Mutating an antibody Fv against a bulb-type lectin domain-containing protein from Mucilaginibacter

Target sequence: MRYTIDLNKITLANGYSIEFNYKIKKTLTVHDVVIIVIDPPYDVIYNYNVFAISLTGDFLWRIGEIGSYCWESDHCPYVEAIVNENHELVLFNWCDTAVIVNYQTGQVIRTYQTK

Starting Fv: VH: QVQLQESGPGLVKPSETLSLTCTVSGGSISIGGDYWGWIRQPPGKGLEWIGSIRLGEGTYYNPSLKSRVTISVDTSKNQFSLKMNSMTAADTAVYYCARARGNDDPDVKLSGENNFAYWGQGTLVTVSS VL: QSALTQPPSVSGAPGQRVAISCTGSSANIGDGDGVHWYQQLPRTAPKLLIYGSSNRHSGVPDRFSGSQSGTSASLVITGLQPEDEADYFCQSFDDSSKTFVFGTGTKVTVL

Predicted complex (target, then binder):
């Protein structure tokens, strides 16, 4: 086991931990990088809710602006992260947008609509 | 794993400038939040922090050395460097480069910030005529 | 910048307990990320032992423990072993000036 989760806190095998503002909803390990999706409350606008750390507990990146959102709502947090069949990190937000991200740097490569 | 290696001259003449470089491998200096520091230790004596740099924030120095020290970063080479002017015999020491864990995101709290978990092996610099 | 104050030396027989104090001020030990401790074996670079006053770094035996009260911190070694003979340094961080402050160092001698 490479890490453990307790609410808003992730603890690595080496004993270092990282705490976020909200409960950790999902984690995904891509090579030596842990992708972390946190679960902000419904009544808070918190759209940059994806973080990456190394397995040694170093902070790597946080998801940034993607250039466009579904403007029917300002509330577009990410809800899911996967690795697709092309081995790309894909994040899905609440506003029907999929975001392909460089897992090492957090750079947004491209986006597409899911509906 | 992050590794640090000092390089530079082992002998410096009095009044000249020391120039040391720390090469970082297994990690990237360009990722923000960490402090990249220089620490020295005169033979048989204690550790003295010289200064450190946090990319995107600034460079910080021991007040007793600030007037003659410059720390810089070359992100393309993944290196950071120390220059220390006006060297004297009292500056003879082992010089270490080191990395302190940190982050620049206010929404992230690391359990072990502001400590040097990664050290180079050290390089002896002797100041002698 | 003032160094943190440590006793110059402490000693103990194998199996005994030794404690090393580290004294600073409210600007560093009392206002920050706690106190960090390093072990330096002869002719080697320092190695992180304890961070945040009481957390053991990876691979550090549980006979090493740390604590903090106010502007003072303590490193305790129980079950002292010959390989624990080394220099030990505390370190704090002054958040207002973003400066790192080392202690004066303590030599531990195993009798």
């Amino acid at each position: 086991m490479r890490y453990t989760i307790d609410l808003n806190k992730i603890t690595l095998a080496n004993g270092y931990s990282i705490e976020f503002n909200y409960k950790i909803k999902k984690t995904l390990t891509v090579h030596d990088v842990v992708i972390i999706v946190i679960d902000p409350p419904y009544d808070v606008i918190y759209n940059y809710n994806v973080f990456a750390i190394s397995l040694t507990g170093d902070f790597l990146w946080r998801i940034g602006e993607i250039g466009s959102y579904c403007w029917e709502s300002d509330h577009c947090p990410y809800v899911e992260a996967i690795v697709n069949e092309n081995h790309e990190l894909v994040l899905f937000n609440w506003c029907d947008t999929a975001v392909i991200v460089n897992y090492q740097t957090g750079q947004v490569i491209r986006t597409y609509q899911t509906k | 794993q992050v590794q640090l290696q000092e390089s530079g001259p082992g002998l410096v003449k009095p009044s000249e400038t020391l120039s040391l470089t720390c090469t970082v491998s297994g990690g990237s200096i360009s990722i923000g939040g960490d402090y990249w520091g220089w620490i020295r230790q005169p033979p048989g004596k204690g550790l003295e922090w010289i200064g450190s740099i946090r990319l995107g924030e600034g460079t910080y120095y021991n007040p007793s050395l600030k007037s003659r020290v410059t720390i810089s970063v070359d992100t393309s080479k993944n290196q950071f460097s120390l220059k220390m002017n006006s060297m004297t015999a009292a500056d003879t020491a082992v010089y270490y480069c080191a990395r302190a864990r940190g982050n620049d995101d206010p929404d992230v709290k690391l359990s072990g910030e502001n400590n040097f978990a990664y050290w180079g092996q050290g390089t002896l610099v002797t100041v002698s005529s | 910048q003032s160094a943190l104050t440590q006793p110059p030396s402490v000693s103990g027989a194998p199996g005994q307990r030794v404690a090393i104090s580290c004294t600073g001020s409210s600007a560093n030990i009392g206002d920050g990320d706690g106190v960090h401790w390093y072990q330096q074996l002869p002719r080697t670079a320092p190695k992180l032992l304890i961070y945040g006053s009481s957390n053991r770094h990876s691979g550090v035996p549980d006979r090493f423990s740390g604590s903090q009260s106010g502007t003072s911190a303590s490193l305790v070694i129980t079950g002292l072993q010959p390989e624990d003979e080394a220099d030990y340094f505390c370190q704090s961080f002054d958040d207002s000036s973003k400066t790192f402050v080392f202690g004066t160092g303590t030599k531990v001698t195993v009798l």

Every structure and outcome described here was a computed prediction, and none came from a binding experiment. Heavy-chain residues carry the prefix H:, light-chain residues carry L:, and target residues have no prefix. Numbering runs sequentially along each chain and follows no antibody scheme.

The site comprised a target strand from G15 to E19, strand residues F51, L60 and R62, and loop residues N14, F20, N21, Y46 and T56 to F59. In the starting model, CDR-H3 paired with the strand through backbone hydrogen bonds from H:K109 to E19 and from H:S111 to S17. H:V108 lay against F20, F51 and F59, and H:L110 against I18. H:D105 and H:D107 formed salt bridges with R62, as did H:R99 and H:R101 with D58. H:I31 covered L60, while the light chain met N14, G15 and Y16. Each mutant was built on, and compared with, the best design so far, called the template.

H:S111P lowered predicted affinity sharply. The CDR-H3 serine had rested against S17 and hydrogen-bonded to its backbone, and the mutant could not be placed reliably on the target. Proline has no backbone NH and restricts the shape of the chain, so it probably disrupted the pairing with the strand. The starting design remained the template.

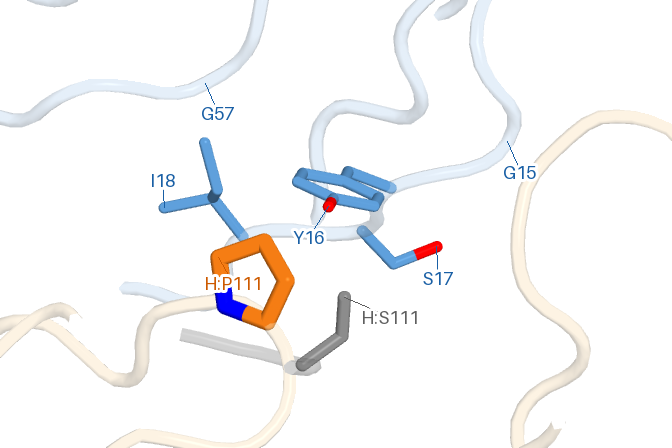
H:S111P near target G15, Y16, S17, I18 and G57, with the old side chain in gray, the new one in orange and target residues in blue. Throughout, dashed lines are the polar contacts of just the one model drawn; some don't hold up in repeat predictions, and the text doesn't count them.

H:R99K+H:D105Q+H:L110S, all in CDR-H3, also gave a much lower predicted affinity, with no dependable binding pose. In the template, H:R99 paired with D58, H:D105 paired with R62 and H:L110 lay on I18. Lysine kept the positive charge, but glutamine removed a negative one and serine gave up a hydrophobic side chain. Their shares of the loss could not be separated, and the mutant was dropped.

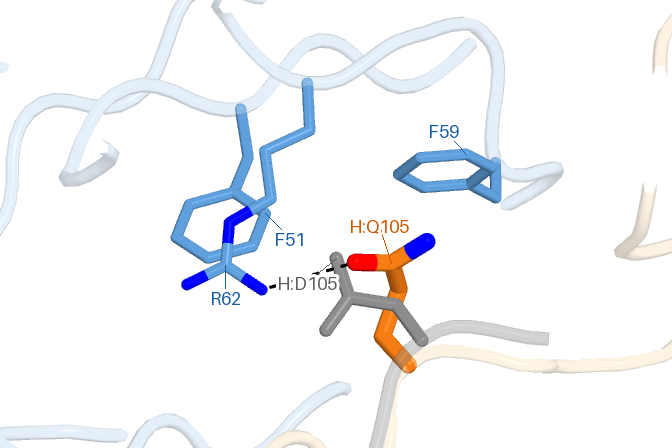
H:D105Q with target F51, F59 and R62.

With H:D107V+H:K109H+H:S111L, predicted affinity fell far below the template's. No trustworthy complex emerged, so only the old contacts could guide interpretation. H:D107 had hydrogen-bonded to N21 and Y46 besides pairing with R62, and a valine side chain can do none of this. The other mutations altered the residues that paired with E19 and S17, so the damage may have had several sources.

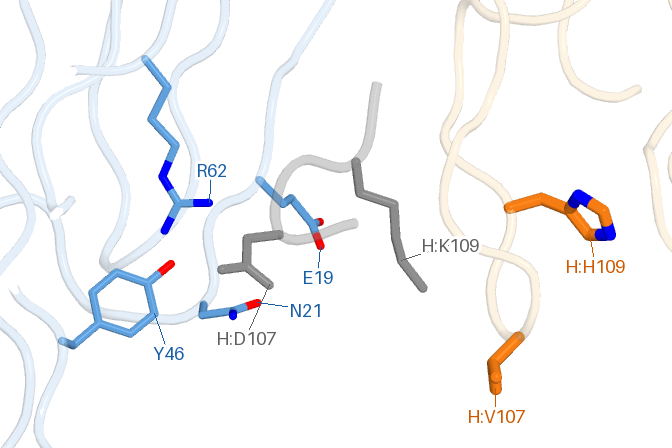
H:D107V and H:K109H, laid onto the template's pose, with target E19, N21, Y46 and R62.

Predicted affinity was much lower for H:R99W+H:D107S+L:S58D, whose position on the target was uncertain. These mutations removed the charges that H:R99 offered to D58 and H:D107 to R62, and put an acid in CDR-L2 where serine had touched N14. Serine at H:107 is polar but short and neutral, plausibly a poor substitute beside N21, Y46 and R62, though it was not tested alone. The template was unchanged.

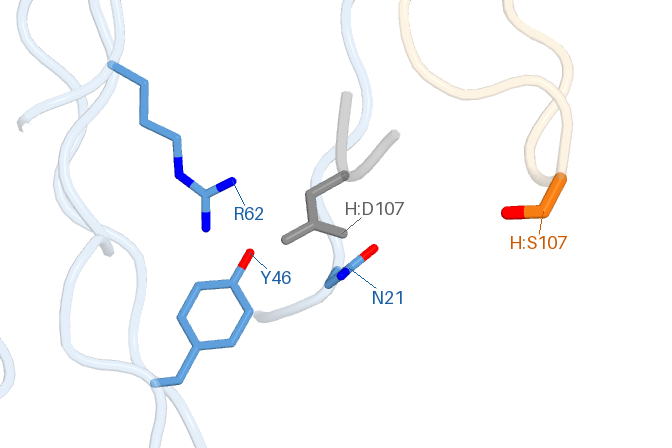
H:D107S, laid onto the template's pose, with target N21, Y46 and R62.

H:G33S+H:D34L+H:N115D raised predicted affinity by a large margin. Neither of the old CDR-H1 residues had made steady contact. Now H:S33 lay against F59 and hydrogen-bonded to its backbone, while H:L34 grazed D58 and F59. In CDR-H3, H:D115 hydrogen-bonded to Y16, which the asparagine had only brushed. The new hydrogen bonds may have helped, as may the removal of an acid near D58, but no one mutation could be credited. This mutant became the template.

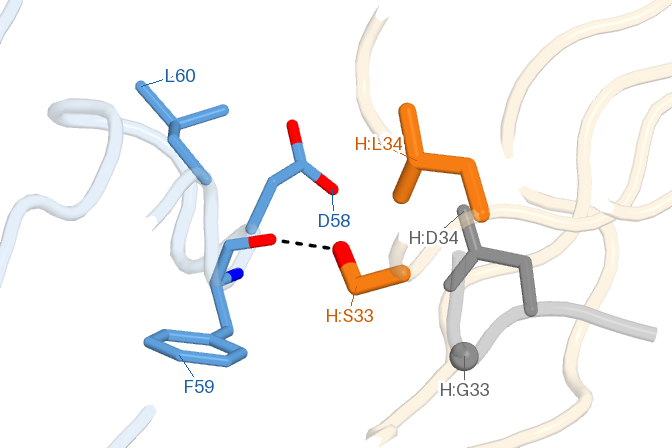
H:G33S and H:D34L with target D58, F59 and L60.

H:L34I left predicted affinity about where it was. Leucine had made glancing contact with D58 and F59, and isoleucine kept only the touch on D58. A hydrogen bond from H:Y118 to T56 also disappeared. This peripheral position seemed indifferent to the branching of its hydrophobic side chain, and leucine was kept.

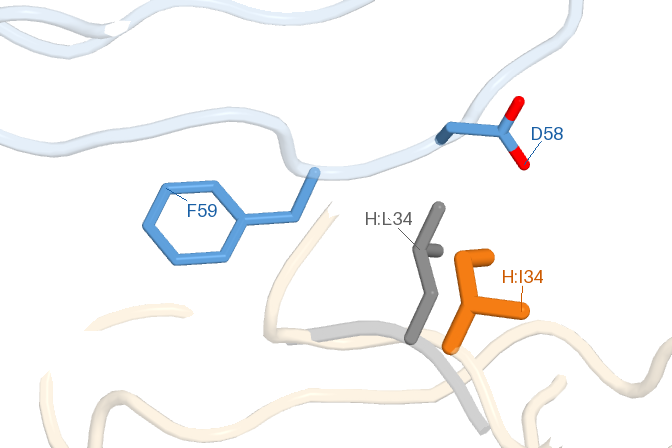
H:L34I with target D58 and F59.

For H:S33T+H:L110K+L:S58M, predicted affinity dropped steeply. Threonine kept the serine's interactions with F59, lysine still lay on I18, and methionine made fuller contact with N14, so the contacts did not explain the result. One possibility was the cost of placing a charged lysine against hydrophobic I18. None of these mutations was carried forward.

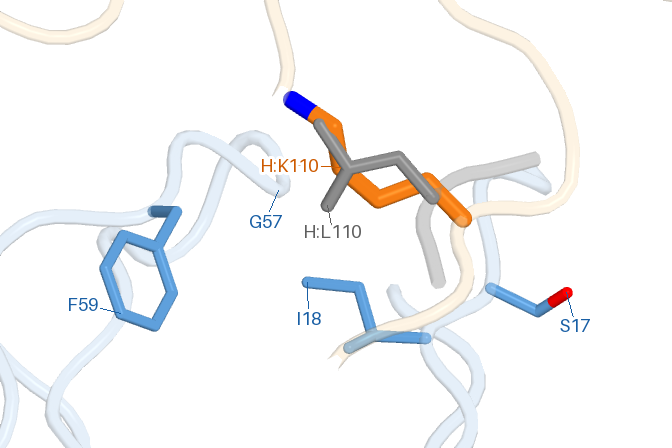
H:L110K with target S17, I18, G57 and F59.

H:L110S on its own gave a lower predicted affinity. The serine left I18 and instead touched and hydrogen-bonded to Y16, and the bond from H:Y118 to T56 was lost. A new polar contact apparently did not repay the loss of leucine's hydrophobic cover over I18. Leucine stayed in the template.

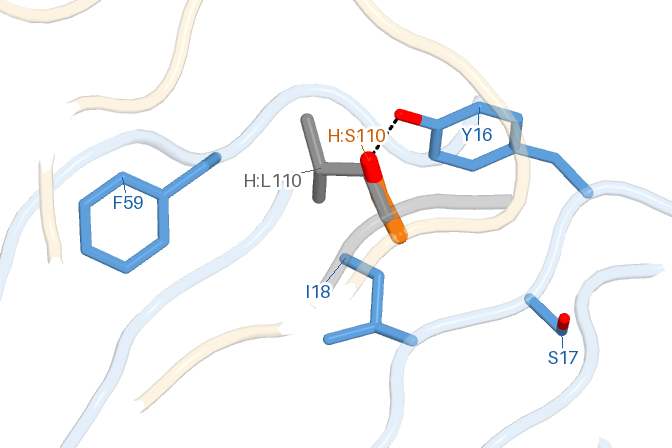
H:L110S with target Y16, S17, I18 and F59.

H:R99A made no appreciable difference to predicted affinity. The salt bridge to D58 was gone and alanine made no steady contact, but H:Y118 now touched and hydrogen-bonded to D58. Either the tyrosine compensated or the bridge had been worth little, as is common for ion pairs exposed to water. This suggested that losing the arginine was not the main problem in the earlier mutants that replaced it. With no gain, H:R99 was retained.

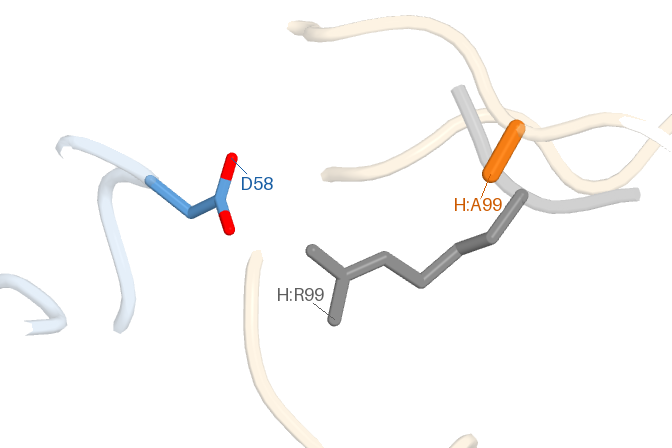
H:R99A with target D58.

Predicted affinity was higher with H:N103T. Both the old and the new CDR-H3 side chain only skimmed F59, and the hydrogen bond from H:Y118 to T56 was lost, so the contacts offered no explanation. The beta-branched threonine may have favored the bound shape of the loop. The mutant became the new template.

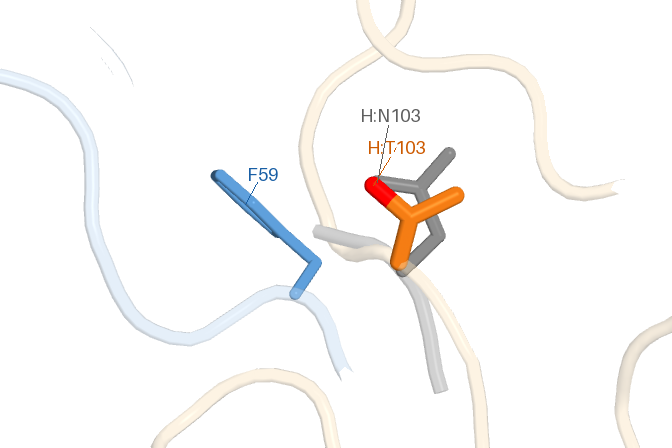
H:N103T with target F59.

H:S111N+L:D33N+L:S53N moved predicted affinity higher. Asparagine at H:111 preserved the backbone pairing and other contacts with S17, and it also reached the G15 backbone and lay against Y16. The framework residue L:Y51 hydrogen-bonded to the G15 backbone as well. The mutated residues in CDR-L1 and CDR-L2 made no steady contact before or after. H:N111 was therefore the likeliest contributor, its longer polar side chain engaging more of the strand, although indirect light-chain effects were not excluded. All three mutations entered the template.

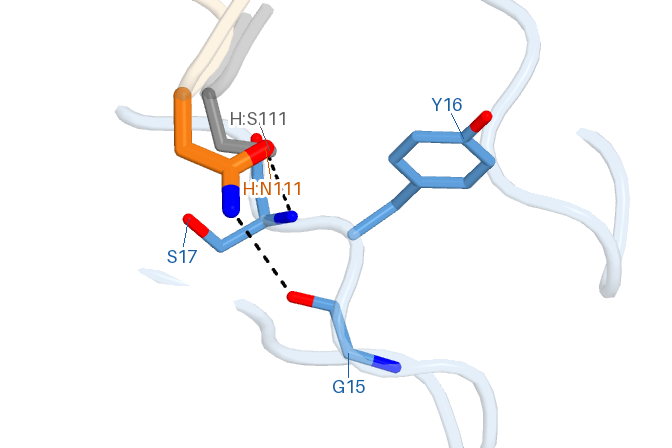
H:S111N with target G15, Y16 and S17.

H:G102Y+H:D105I+H:L110M brought a large fall in predicted affinity. Isoleucine kept the contact with F59 but lost the salt bridge to R62, and H:D107 no longer lay as closely against that arginine. Tyrosine lost the glycine's faint touch on F59, while methionine stayed on I18. Elsewhere, H:S33 switched to a backbone-to-backbone bond with F59, and L:Y51 gained a bond to the Y16 backbone. The missing charge beside R62 was a plausible cause, as was the loss of glycine's flexibility in CDR-H3. The mutant was set aside.

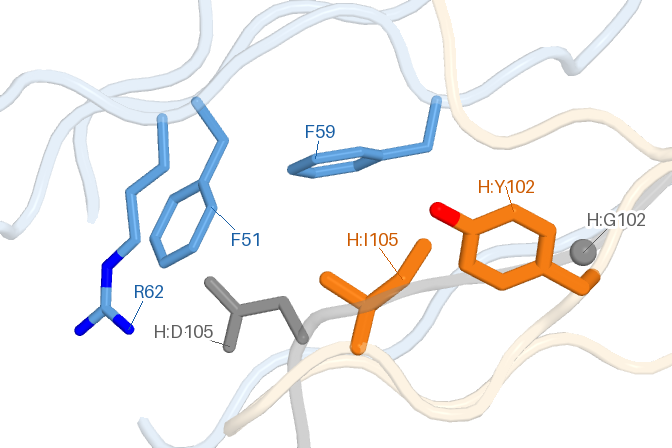
H:D105I and H:G102Y with target F51, F59 and R62.

H:L34R+H:T103W+H:Y118N was far below the template in predicted affinity. Arginine made fuller contact with D58, tryptophan spread across I18, F51, I53 and F59, and asparagine lost the tyrosine's light touch on T56. Meanwhile H:D105 and H:V108 came away from F59, and H:S33 lost its hydrogen bond there, though L:Y51 gained one to the Y16 backbone. The bulky tryptophan may have displaced residues that already fitted this hydrophobic patch, but it was not tested in isolation. The template stood.

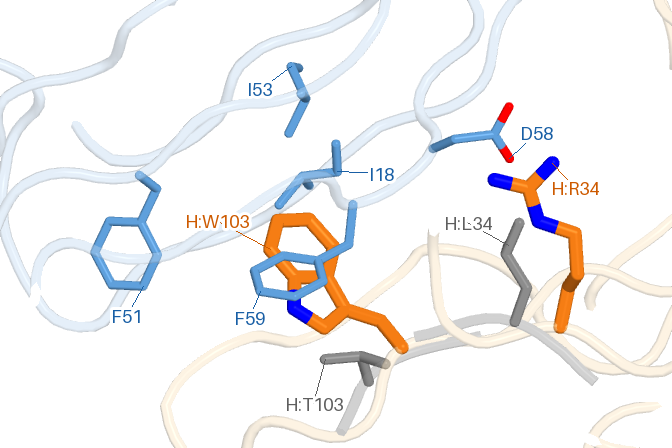
H:T103W and H:L34R with target I18, F51, I53, D58 and F59.

The CDR-L2 mutation L:H57E cut predicted affinity severely. Glutamate hydrogen-bonded to Y16, where histidine had made only slight contact, and H:T103 settled closer to F59. However, H:S33 lost both its packing and its hydrogen bond with F59. The added acid may have competed with H:D115 for Y16 and shifted the Fv on the target, although that remained conjecture. Histidine was kept.

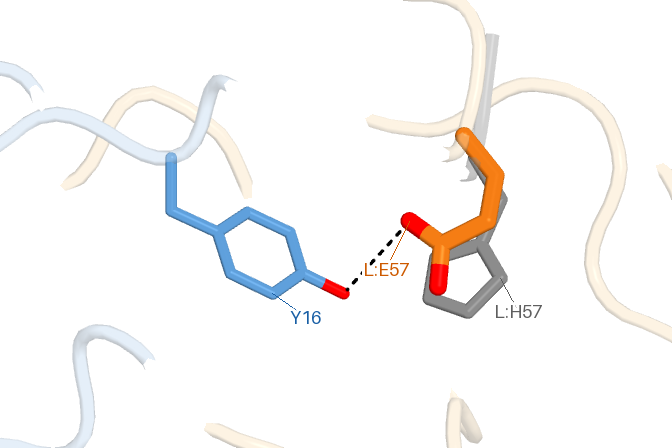
L:H57E with target Y16.

With H:D107E, predicted affinity was essentially unchanged. Glutamate reproduced the hydrogen bonds to N21 and Y46 and the salt bridge to R62, losing only the close packing against the arginine. Set beside the earlier valine and serine mutants, this suggested that the carboxylate mattered more than the length of the side chain. Aspartate remained in the template.

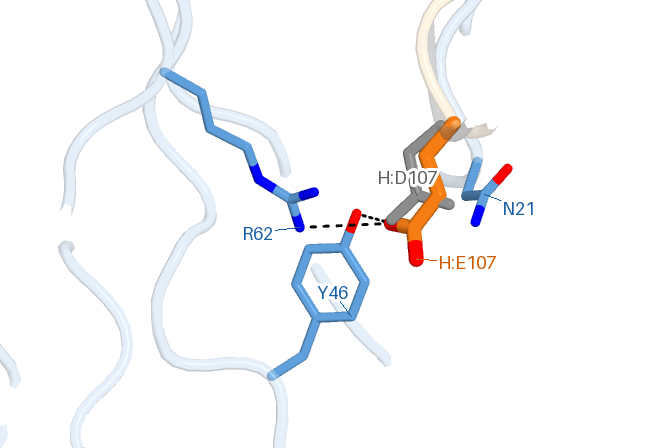
H:D107E with target N21, Y46 and R62.

H:D115E had about the same predicted affinity as the template. The longer acid only brushed Y16 and lost the aspartate's hydrogen bond. That bond thus appeared dispensable and was unlikely to account alone for the earlier gain that included H:N115D, though the negative charge might still have mattered. The mutation was not adopted.

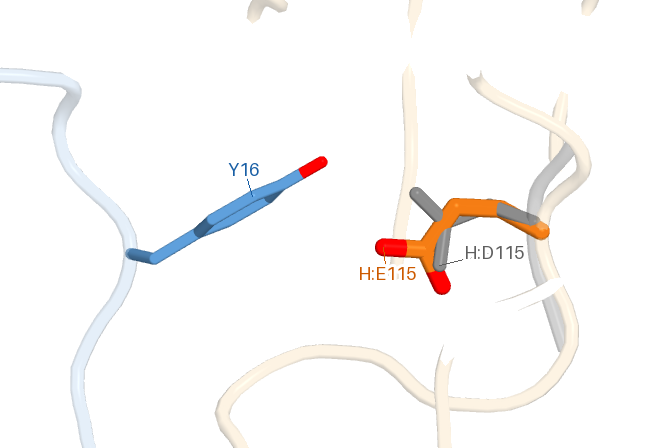
H:D115E with target Y16.

H:S33D+H:V108S+L:S58D produced a much lower predicted affinity, and the modelling did not settle on a reliable complex. In the template, H:V108 sat among F20, F51 and F59, where a small polar serine would be expected to fit poorly. Aspartate at H:33 replaced the serine bonded to the F59 backbone and brought a negative charge near D58, while L:S58 had only grazed N14. Any of these could have contributed, and the mutant was discarded.

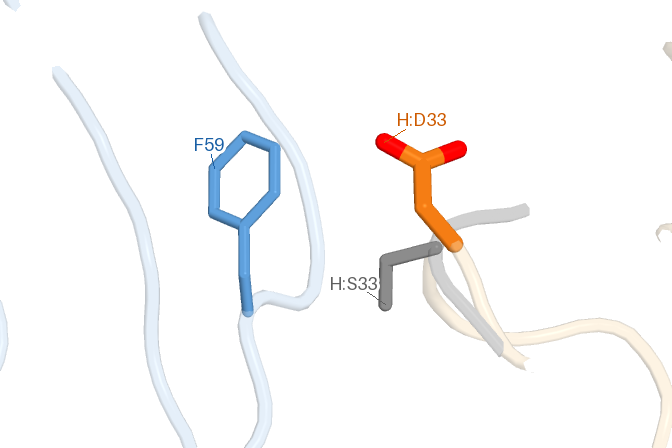
H:S33D, laid onto the template's pose, with target F59.

The best design overall was the last template, H:G33S+H:D34L+H:N103T+H:S111N+H:N115D+L:D33N+L:S53N. Its predicted affinity was far higher than that of the starting Fv, and its interface was modelled with confidence.

Final Fv: VH: QVQLQESGPGLVKPSETLSLTCTVSGGSISIGSLYWGWIRQPPGKGLEWIGSIRLGEGTYYNPSLKSRVTISVDTSKNQFSLKMNSMTAADTAVYYCARARGTDDPDVKLNGENDFAYWGQGTLVTVSS VL: QSALTQPPSVSGAPGQRVAISCTGSSANIGDGNGVHWYQQLPRTAPKLLIYGNSNRHSGVPDRFSGSQSGTSASLVITGLQPEDEADYFCQSFDDSSKTFVFGTGTKVTVL

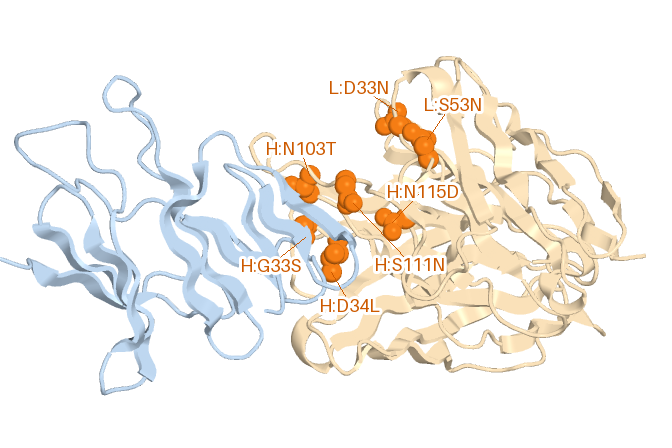
The whole final complex, with the target in pale blue, the Fv in pale orange and side chains that differ from the start as orange spheres.

Taken together, the predictions favored a CDR-H3 that paired with the target strand through the backbones of H:109 and H:111, with asparagine at H:111 reaching across G15, Y16 and S17. They favored hydrophobic side chains beside that pairing: leucine at H:110 on I18, and valine at H:108 among F20, F51 and F59. R62 was best met by acids at H:105 and H:107, with either aspartate or glutamate at H:107 also engaging N21 and Y46. Around F59, the preferred residues were small, serine at H:33 and threonine at H:103, while H:R101 and L:Y51 lay against Y16. The support for H:33, H:105, H:108 and asparagine at H:111, and for needing a charge at H:107, came from combined mutants and was less direct. There was latitude for isoleucine at H:34, alanine at H:99 and glutamate at H:115.

The clearest things to avoid were proline at H:111, serine at H:110 and glutamate at L:57. Mutants that removed an acid facing R62, made H:108 polar or put bulky rings at H:102 or H:103 also had much lower predicted affinity. An added hydrogen bond or a larger contact patch was not favored when it came at the expense of the existing fit around I18 and F59.